Student: The target is a SnoaL-like domain-containing protein from Sphingomonadales: MTDRYADKPFLRLLDSYVLDAIGHLDAANQQWLISAEPSFRHQFGGEGGWREIVRQRMQFPPGMDAAIVETWEKGRVRYREGTGEEADPVAFANTFVDTNFPH

The starting design is an antibody Fv: VH: QVQLVQSGAEVKKPGASVKVSCKAFGYNFEDPFIHWVRQAPGQGLEWVGWIFPFNGKTNYAQKFQGRVTMTRDTSISTAYMELSRLRSDDTAVYYCARDLFHIDSLDIWGQGTMVTVSS VL: DIQMTQSPSSVSASVGDRVTIACRASESISNDLNWYQQRPGKAPQLLIYAASRLLSGVPSRFSGSGSGTDFTLTINSLQPEDFATYYCQQGRRLPLTFGGGTKLEIK

Here is the predicted structure of the unmutated complex.
Amino acid sequence: MTDRYADKPFLRLLDSYVLDAIGHLDAANQQWLISAEPSFRHQFGGEGGWREIVRQRMQFPPGMDAAIVETWEKGRVRYREGTGEEADPVAFANTFVDTNFPH
Amino acid sequence: QVQLVQSGAEVKKPGASVKVSCKAFGYNFEDPFIHWVRQAPGQGLEWVGWIFPFNGKTNYAQKFQGRVTMTRDTSISTAYMELSRLRSDDTAVYYCARDLFHIDSLDIWGQGTMVTVSS
Amino acid sequence: DIQMTQSPSSVSASVGDRVTIACRASESISNDLNWYQQRPGKAPQLLIYAASRLLSGVPSRFSGSGSGTDFTLTINSLQPEDFATYYCQQGRRLPLTFGGGTKLEIK
Repeated sequence: MTDRYADKPFLRLLDSYVLDAIGHLDAANQQWLISAEPSFRHQFGGEGGWREIVRQRMQFPPGMDAAIVETWEKGRVRYREGTGEEADPVAFANTFVDTNFPH
Repeated sequence: QVQLVQSGAEVKKPGASVKVSCKAFGYNFEDPFIHWVRQAPGQGLEWVGWIFPFNGKTNYAQKFQGRVTMTRDTSISTAYMELSRLRSDDTAVYYCARDLFHIDSLDIWGQGTMVTVSS
Repeated sequence: DIQMTQSPSSVSASVGDRVTIACRASESISNDLNWYQQRPGKAPQLLIYAASRLLSGVPSRFSGSGSGTDFTLTINSLQPEDFATYYCQQGRRLPLTFGGGTKLEIK
């Protein structure tokens, strides 16, 4: 099985962006992303923190974060109703990125 | 890579039953709901119901309640729709489709199965 | 049940034209509106979900707008492959319901 981020260095930032928007980016990953921001600016261009680098490179319109949260919450509620368990936020993020963002 | 592949066309007489299959490839079959939608010749789209493959729970449109049964076999990543007591106005192409993010948006469709009911 | 009304039922247009298709719900569906394209003899294909979100791989000449009860699909600069039937569908309440379709034909 191929590592999802192999030969796709920006994809990790996209997934992390979605996870952060829905409140499911863990603290260790947040700290690593922050510490790597100078490298991301060098590699991908842009200004500010890693989230702003993603927004700039993807040219996200205003309201992208709200759209991500709305989609997650609607689906999460239906998933819990169907299964009795909580939806997997990583699976959601991977699917959302693959469906909506060319990479 | 992600796809739904349906069983072949069926010709049935009124009063008979039909069972259409829908095999999933390239994704976790148990997670998304599978919907069934039909389209009579030259007509629009009509929702039949959904099945949640994880636990087999179903929801049917009232029009089909009592005549439709949706099942799945997770070991072969396959969903089924059986429609009984067929009549001529059940003649249609029957599609299975995957639910995107569980939000009732159907992003991947099977190729369709033509069911013809005639005497 | 939520009734979905599309207009027009058909439209004739030329390559390069801009076309707008309307969809109205019988009650508010917030932004729970999907658009599909269906070529003759083929399954529908999802173009837009949540009223305005284009799926990856859908050309940018397609756009969706609206909220509540009134929605539009706009196709800028029509291409030959865009001549098909278009359906809206509400995803707010079961049963899922579709508009009657809009057939887009070559003028």

How does it sit on the target?

Tutor: All structures and binding effects here are computed predictions, not laboratory measurements. H: and L: mark the binder's heavy and light chains, and unprefixed residues are the target's. Numbering is sequential along each chain.

The Fv rests on a mostly helical surface. In CDR-H3, H:L100 lies against T99, H:F101 against T71, F92, T95, F96 and T99, H:H102 against G75 and Y79, and H:I103 against T71 and K74. H:F52 meets Y79 and T83. Salt bridges join H:D104 to R78 and L:D32 to K74, and the light chain hydrogen-bonds to E70, K74, T99 and N100.

Student: What does I to T at position H:103 do to binding?

Tutor: It impairs predicted binding, so the starting design stays. Isoleucine touches T71 and K74, and its backbone hydrogen-bonds to K74. The threonine design cannot be placed reliably, so blaming the loss of nonpolar surface is only an inference.

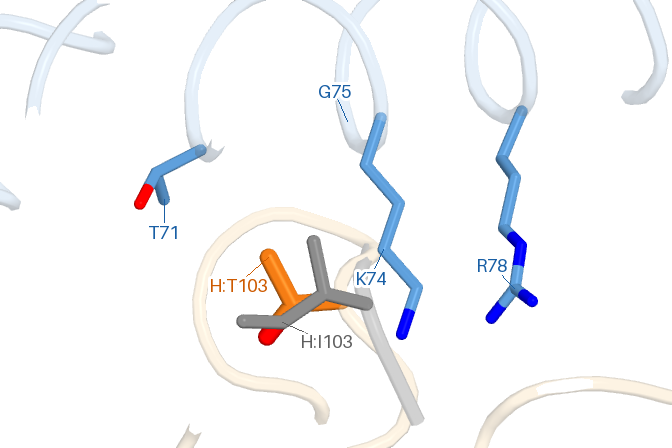
I to T at position H:103 near T71, K74, G75 and R78, with the old side chain gray, the new one orange and target residues blue. Throughout, dashed lines are the polar contacts of just the one model drawn; only those that persist from model to model count as bonds in the text.

Student: How would you characterise D to F at position H:31, in CDR-H1?

Tutor: Weaker predicted binding, and the mutation is dropped. Aspartate only grazes Y79, and the phenylalanine design has no trustworthy placement, so contacts cannot explain the loss.

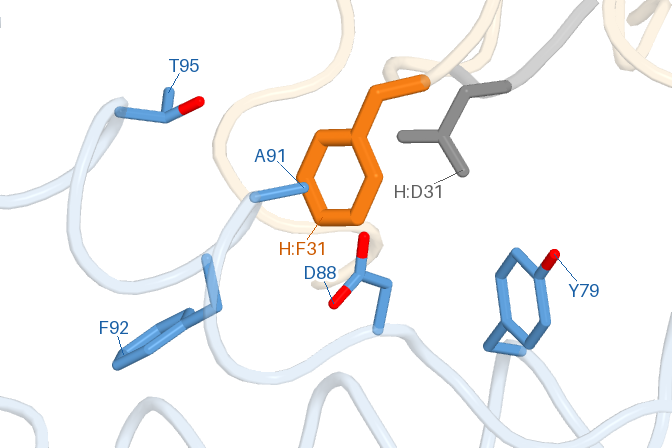
D to F at position H:31, shown with Y79, F92 and T95.

Student: Does F to K at position H:54, in CDR-H2, make the association less stable?

Tutor: No, it is predicted to become far more stable, making this the best design so far. Phenylalanine has no consistent partner, whereas lysine forms a salt bridge with E85 in a target loop. That charge pairing probably drives the gain, even though H:I103 loses contact with T71.

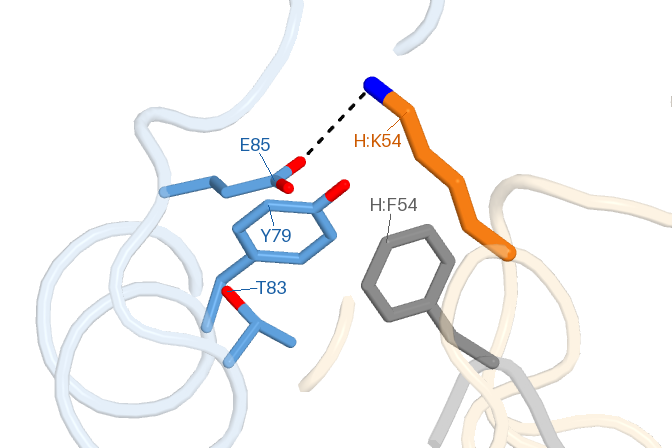
F to K at position H:54, shown with Y79, T83 and E85.

Student: Good or bad for binding: S to Q at position L:56, in CDR-L2?

Tutor: Neither, by prediction, so serine stays. Both residues hydrogen-bond to T99 backbone to backbone, which needs no particular side chain. Glutamine also reaches P102, without evident benefit.

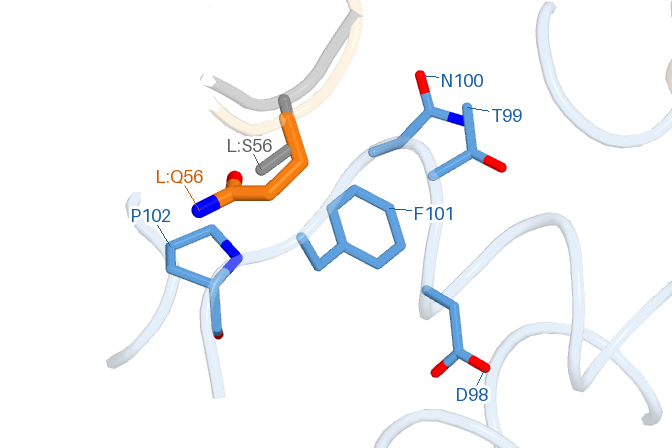
S to Q at position L:56, shown with T99 and P102.

Student: Explain what F to N at position H:101 does.

Tutor: It leaves predicted binding about the same and is not kept. Asparagine retains the contacts with T71, F92, T95 and F96, loses T99 and hydrogen-bonds to the F92 backbone. Elsewhere, H:I103 gains packing against T71, L:Y49 against N100 and L:R53 against A67. These additions may offset losing the ring.

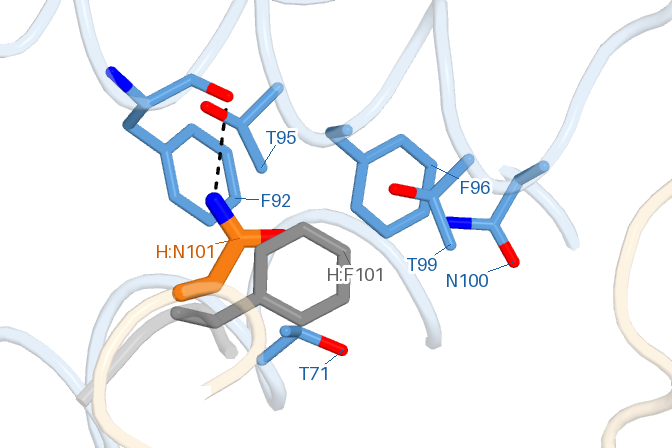
F to N at position H:101, shown with T71, F92, T95 and F96.

Student: What is the outcome of K to D at position H:57, in CDR-H2?

Tutor: Impaired binding in the model, so lysine stays. It rests against T83 and hydrogen-bonds to its backbone, while aspartate merely brushes G82. Aspartate is shorter and cannot donate that bond, a likely cost that added packing between L:D32 and K74 does not repay.

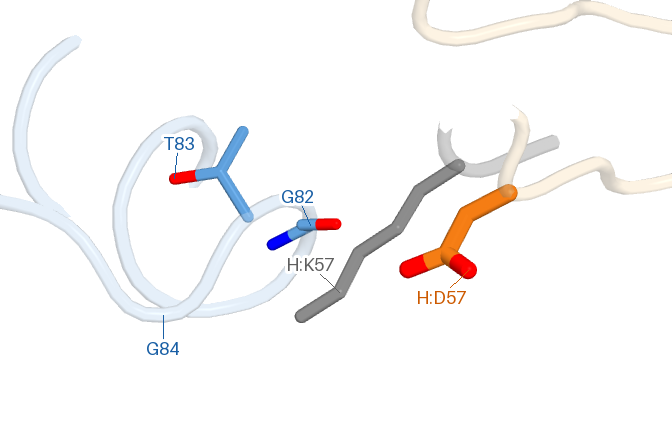
K to D at position H:57, shown with G82, T83 and G84.

Student: Does F to L at position H:52, in CDR-H2, destabilise the complex?

Tutor: No, the modelled complex is more stable, and this becomes the best design so far. Both residues lie against Y79 and T83, so the contacts don't explain the gain. Perhaps the smaller hydrophobic side chain fits more comfortably.

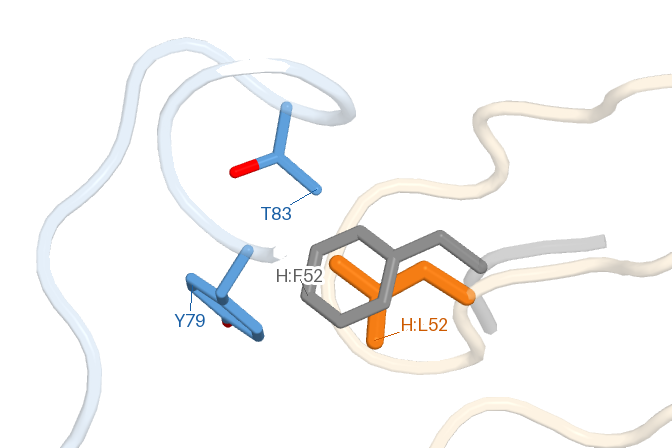
F to L at position H:52, shown with Y79 and T83.

Student: Is H to F at position H:102 good or bad for binding?

Tutor: Bad, the prediction says, so histidine stays. Phenylalanine keeps the contacts with G75 and Y79 and adds A87, while H:I103 gains packing against T71 and L:D32 against K74. However, the H:I103 backbone loses a hydrogen bond to R78. Histidine's smaller, polar ring may suit this spot better.

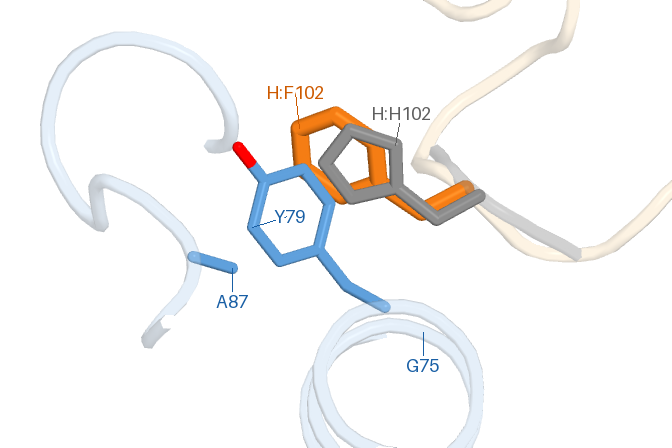
H to F at position H:102, shown with G75, Y79 and A87.

Student: What does G to N at position L:91, in CDR-L3, do?

Tutor: It leaves computed binding essentially unchanged, and glycine remains. In the best design so far, this residue's backbone hydrogen-bonds to R78, and asparagine's does too. L:R92 no longer sits near the similarly charged R78, but that relief brings no clear gain.

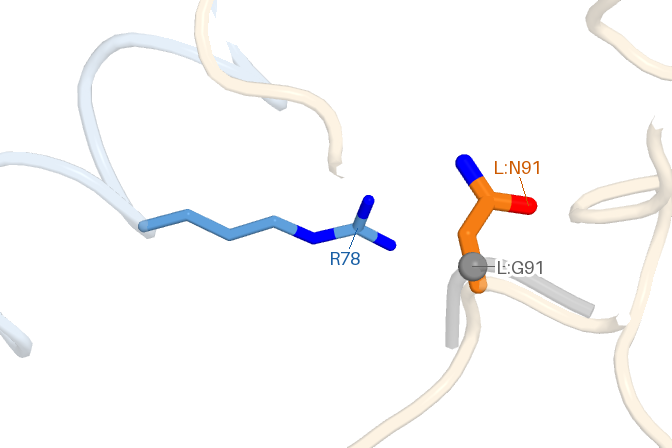
G to N at position L:91, shown with R78.

Student: Characterise the outcome of N to R at position H:55, in CDR-H2.

Tutor: Much the same predicted binding, so asparagine stays. Its hydrogen bond to E85 gives way to packing and a salt bridge with the same residue. Since H:K54 already pairs with E85, another positive charge may add little.

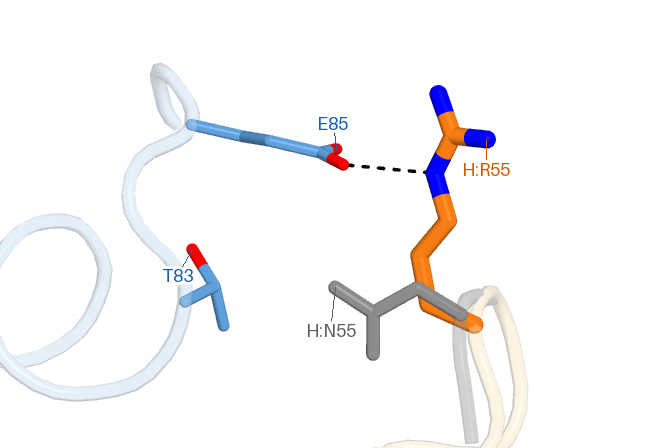
N to R at position H:55, shown with T83 and E85.

Student: Does L to D at position H:100 make the association less stable?

Tutor: Yes, far less stable in the prediction, so leucine stays. Its packing against T99 is replaced by a hydrogen bond to T99 and contact with T95. The backbone bond from H:I103 to R78 and a bond from L:N31 to K74 disappear, though the L:R92 backbone gains one to R78. Partly burying a charge probably costs more than the new bonds return.

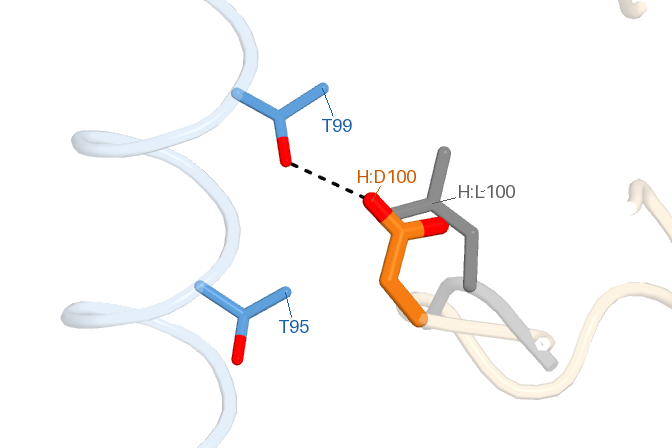
L to D at position H:100, shown with T95 and T99.

Student: Good or bad: S to K at position L:56?

Tutor: Neither, in the model, and serine remains. The backbone bond to T99 is exchanged for a hydrogen bond to the backbone of D98. Together with the glutamine result, this suggests a position tolerant of different polar side chains.

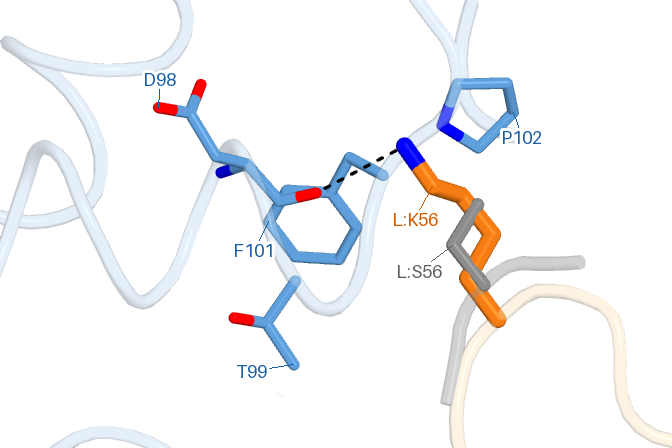
S to K at position L:56, shown with D98 and T99.

Student: Explain the effect of R to T at position L:53, in CDR-L2.

Tutor: Expected binding hardly changes, and the mutation is not kept. Arginine by now only skims M64, A67 and N100, so there is probably little to lose. Threonine makes no lasting contact, while L:D32 gains packing against K74.

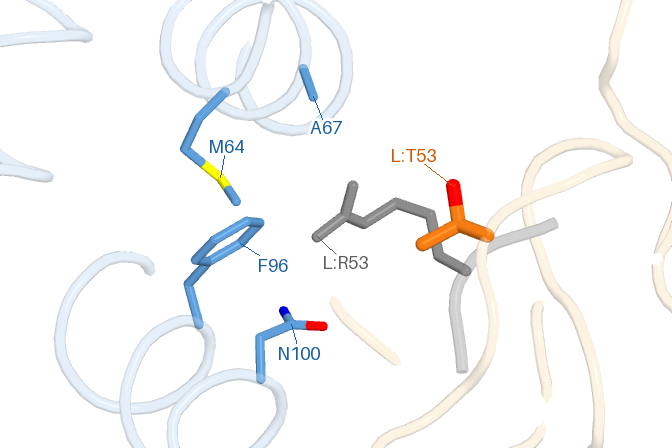
R to T at position L:53, shown with M64, A67 and N100.

Student: How does W to Q at position H:50, in CDR-H2, turn out?

Tutor: Predicted binding is impaired, so tryptophan stays. It lies against G82, whereas glutamine finds no stable partner. H:F33 also loses packing against Y79, H:K57 loses packing against T83, and L:N31 loses its bond to E70, despite new packing at E85 and N100. The broad ring may both cover the glycine and support neighbouring binder residues.

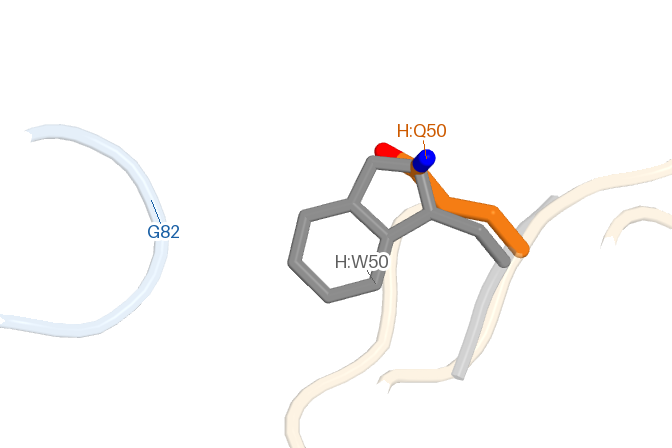
W to Q at position H:50, shown with G82.

Student: Is the complex less stable with F to M at position H:101?

Tutor: No, it is predicted to be more stable, giving a new best design so far. Methionine keeps T71, F92, T95 and F96 but releases T99. R78 gains a salt bridge with H:D99 and packing from H:F33, while losing its bond to the H:I103 backbone. H:F33 and H:K57 stop packing against T83, and H:K57 bonds to the G82 backbone. A flexible side chain may let the loop settle while preserving nonpolar contact that asparagine supplies less well.

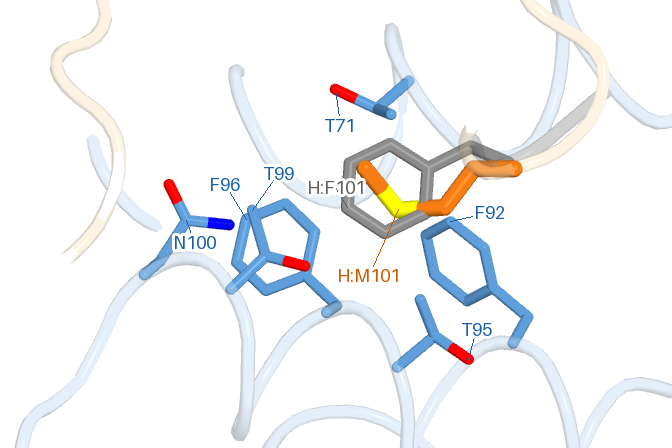
F to M at position H:101, shown with T71, F92, T95 and F96.

Student: Good or bad for binding: H to G at position H:102?

Tutor: Very bad, by prediction, so histidine stays. It lies against G75 and Y79, with its backbone bonded to R78, and glycine scarcely reaches K74, G75 and R78. R78 also loses the H:D99 salt bridge and packing from H:F33 and H:D104, although it gains bonds to the L:G91 and L:R92 backbones. Given the phenylalanine result, histidine seems to offer the size and polarity that organise this region.

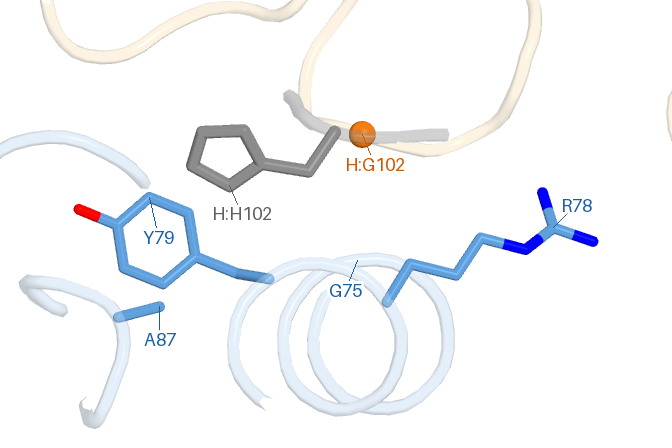
H to G at position H:102, shown with G75, R78 and Y79.

Student: What does I to L at position H:103 do to binding?

Tutor: It leaves modelled binding about level, so isoleucine stays. Leucine also touches T71 and K74 and adds a backbone bond to R78, while H:F33 regains T83. Considering threonine's result in the starting design, hydrophobic bulk may matter more here than exact shape.

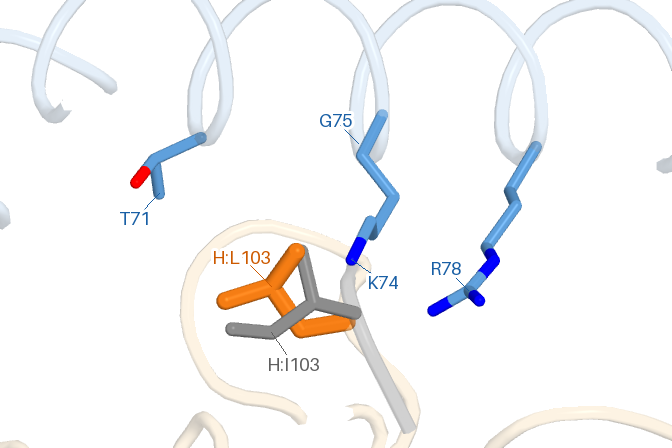
I to L at position H:103, shown with T71, K74 and R78.

Student: Which design is best overall?

Tutor: The one combining F to K at position H:54, F to L at position H:52 and F to M at position H:101. Its predicted binding is far better than the starting design's, and its interface is modelled with confidence.

Its sequence is: VH: QVQLVQSGAEVKKPGASVKVSCKAFGYNFEDPFIHWVRQAPGQGLEWVGWILPKNGKTNYAQKFQGRVTMTRDTSISTAYMELSRLRSDDTAVYYCARDLMHIDSLDIWGQGTMVTVSS VL: DIQMTQSPSSVSASVGDRVTIACRASESISNDLNWYQQRPGKAPQLLIYAASRLLSGVPSRFSGSGSGTDFTLTINSLQPEDFATYYCQQGRRLPLTFGGGTKLEIK

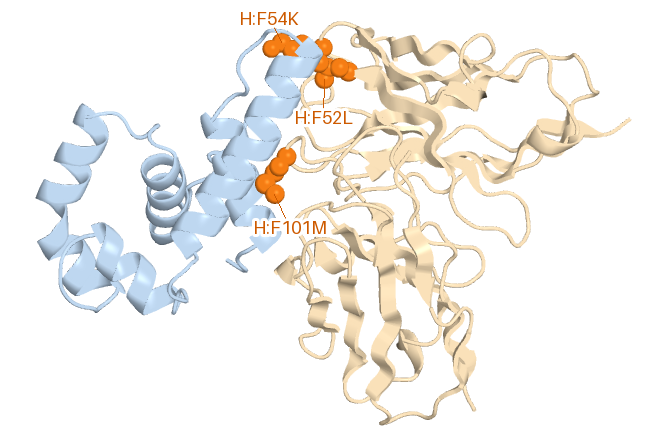
The whole final complex, with the target pale blue, the binder pale orange and side chains that differ from the start as orange spheres.

Student: What does this target want from a binder?

Tutor: The predictions favor a largely hydrophobic CDR-H3 tip against the helices: leucine at H:100 beside T99, methionine at H:101 among T71, F92, T95 and F96, and isoleucine or leucine at H:103. They prefer histidine at H:102 over G75 and Y79, with leucine at H:52 and tryptophan at H:50 in CDR-H2.

Around that core they favor complementary polar groups, notably lysine at H:54 for E85 and lysine at H:57 for the backbone around G82 and T83. The acidic H:D99 and H:D104 pair with R78, and L:D32 with K74, though no mutation tests them directly.

The substitutions at H:55, L:53, L:56 and L:91 make little predicted difference. The changes to avoid, by prediction, are above all aspartate at H:100 and glycine at H:102, then phenylalanine at H:102 or H:31, aspartate at H:57, glutamine at H:50 and threonine at H:103.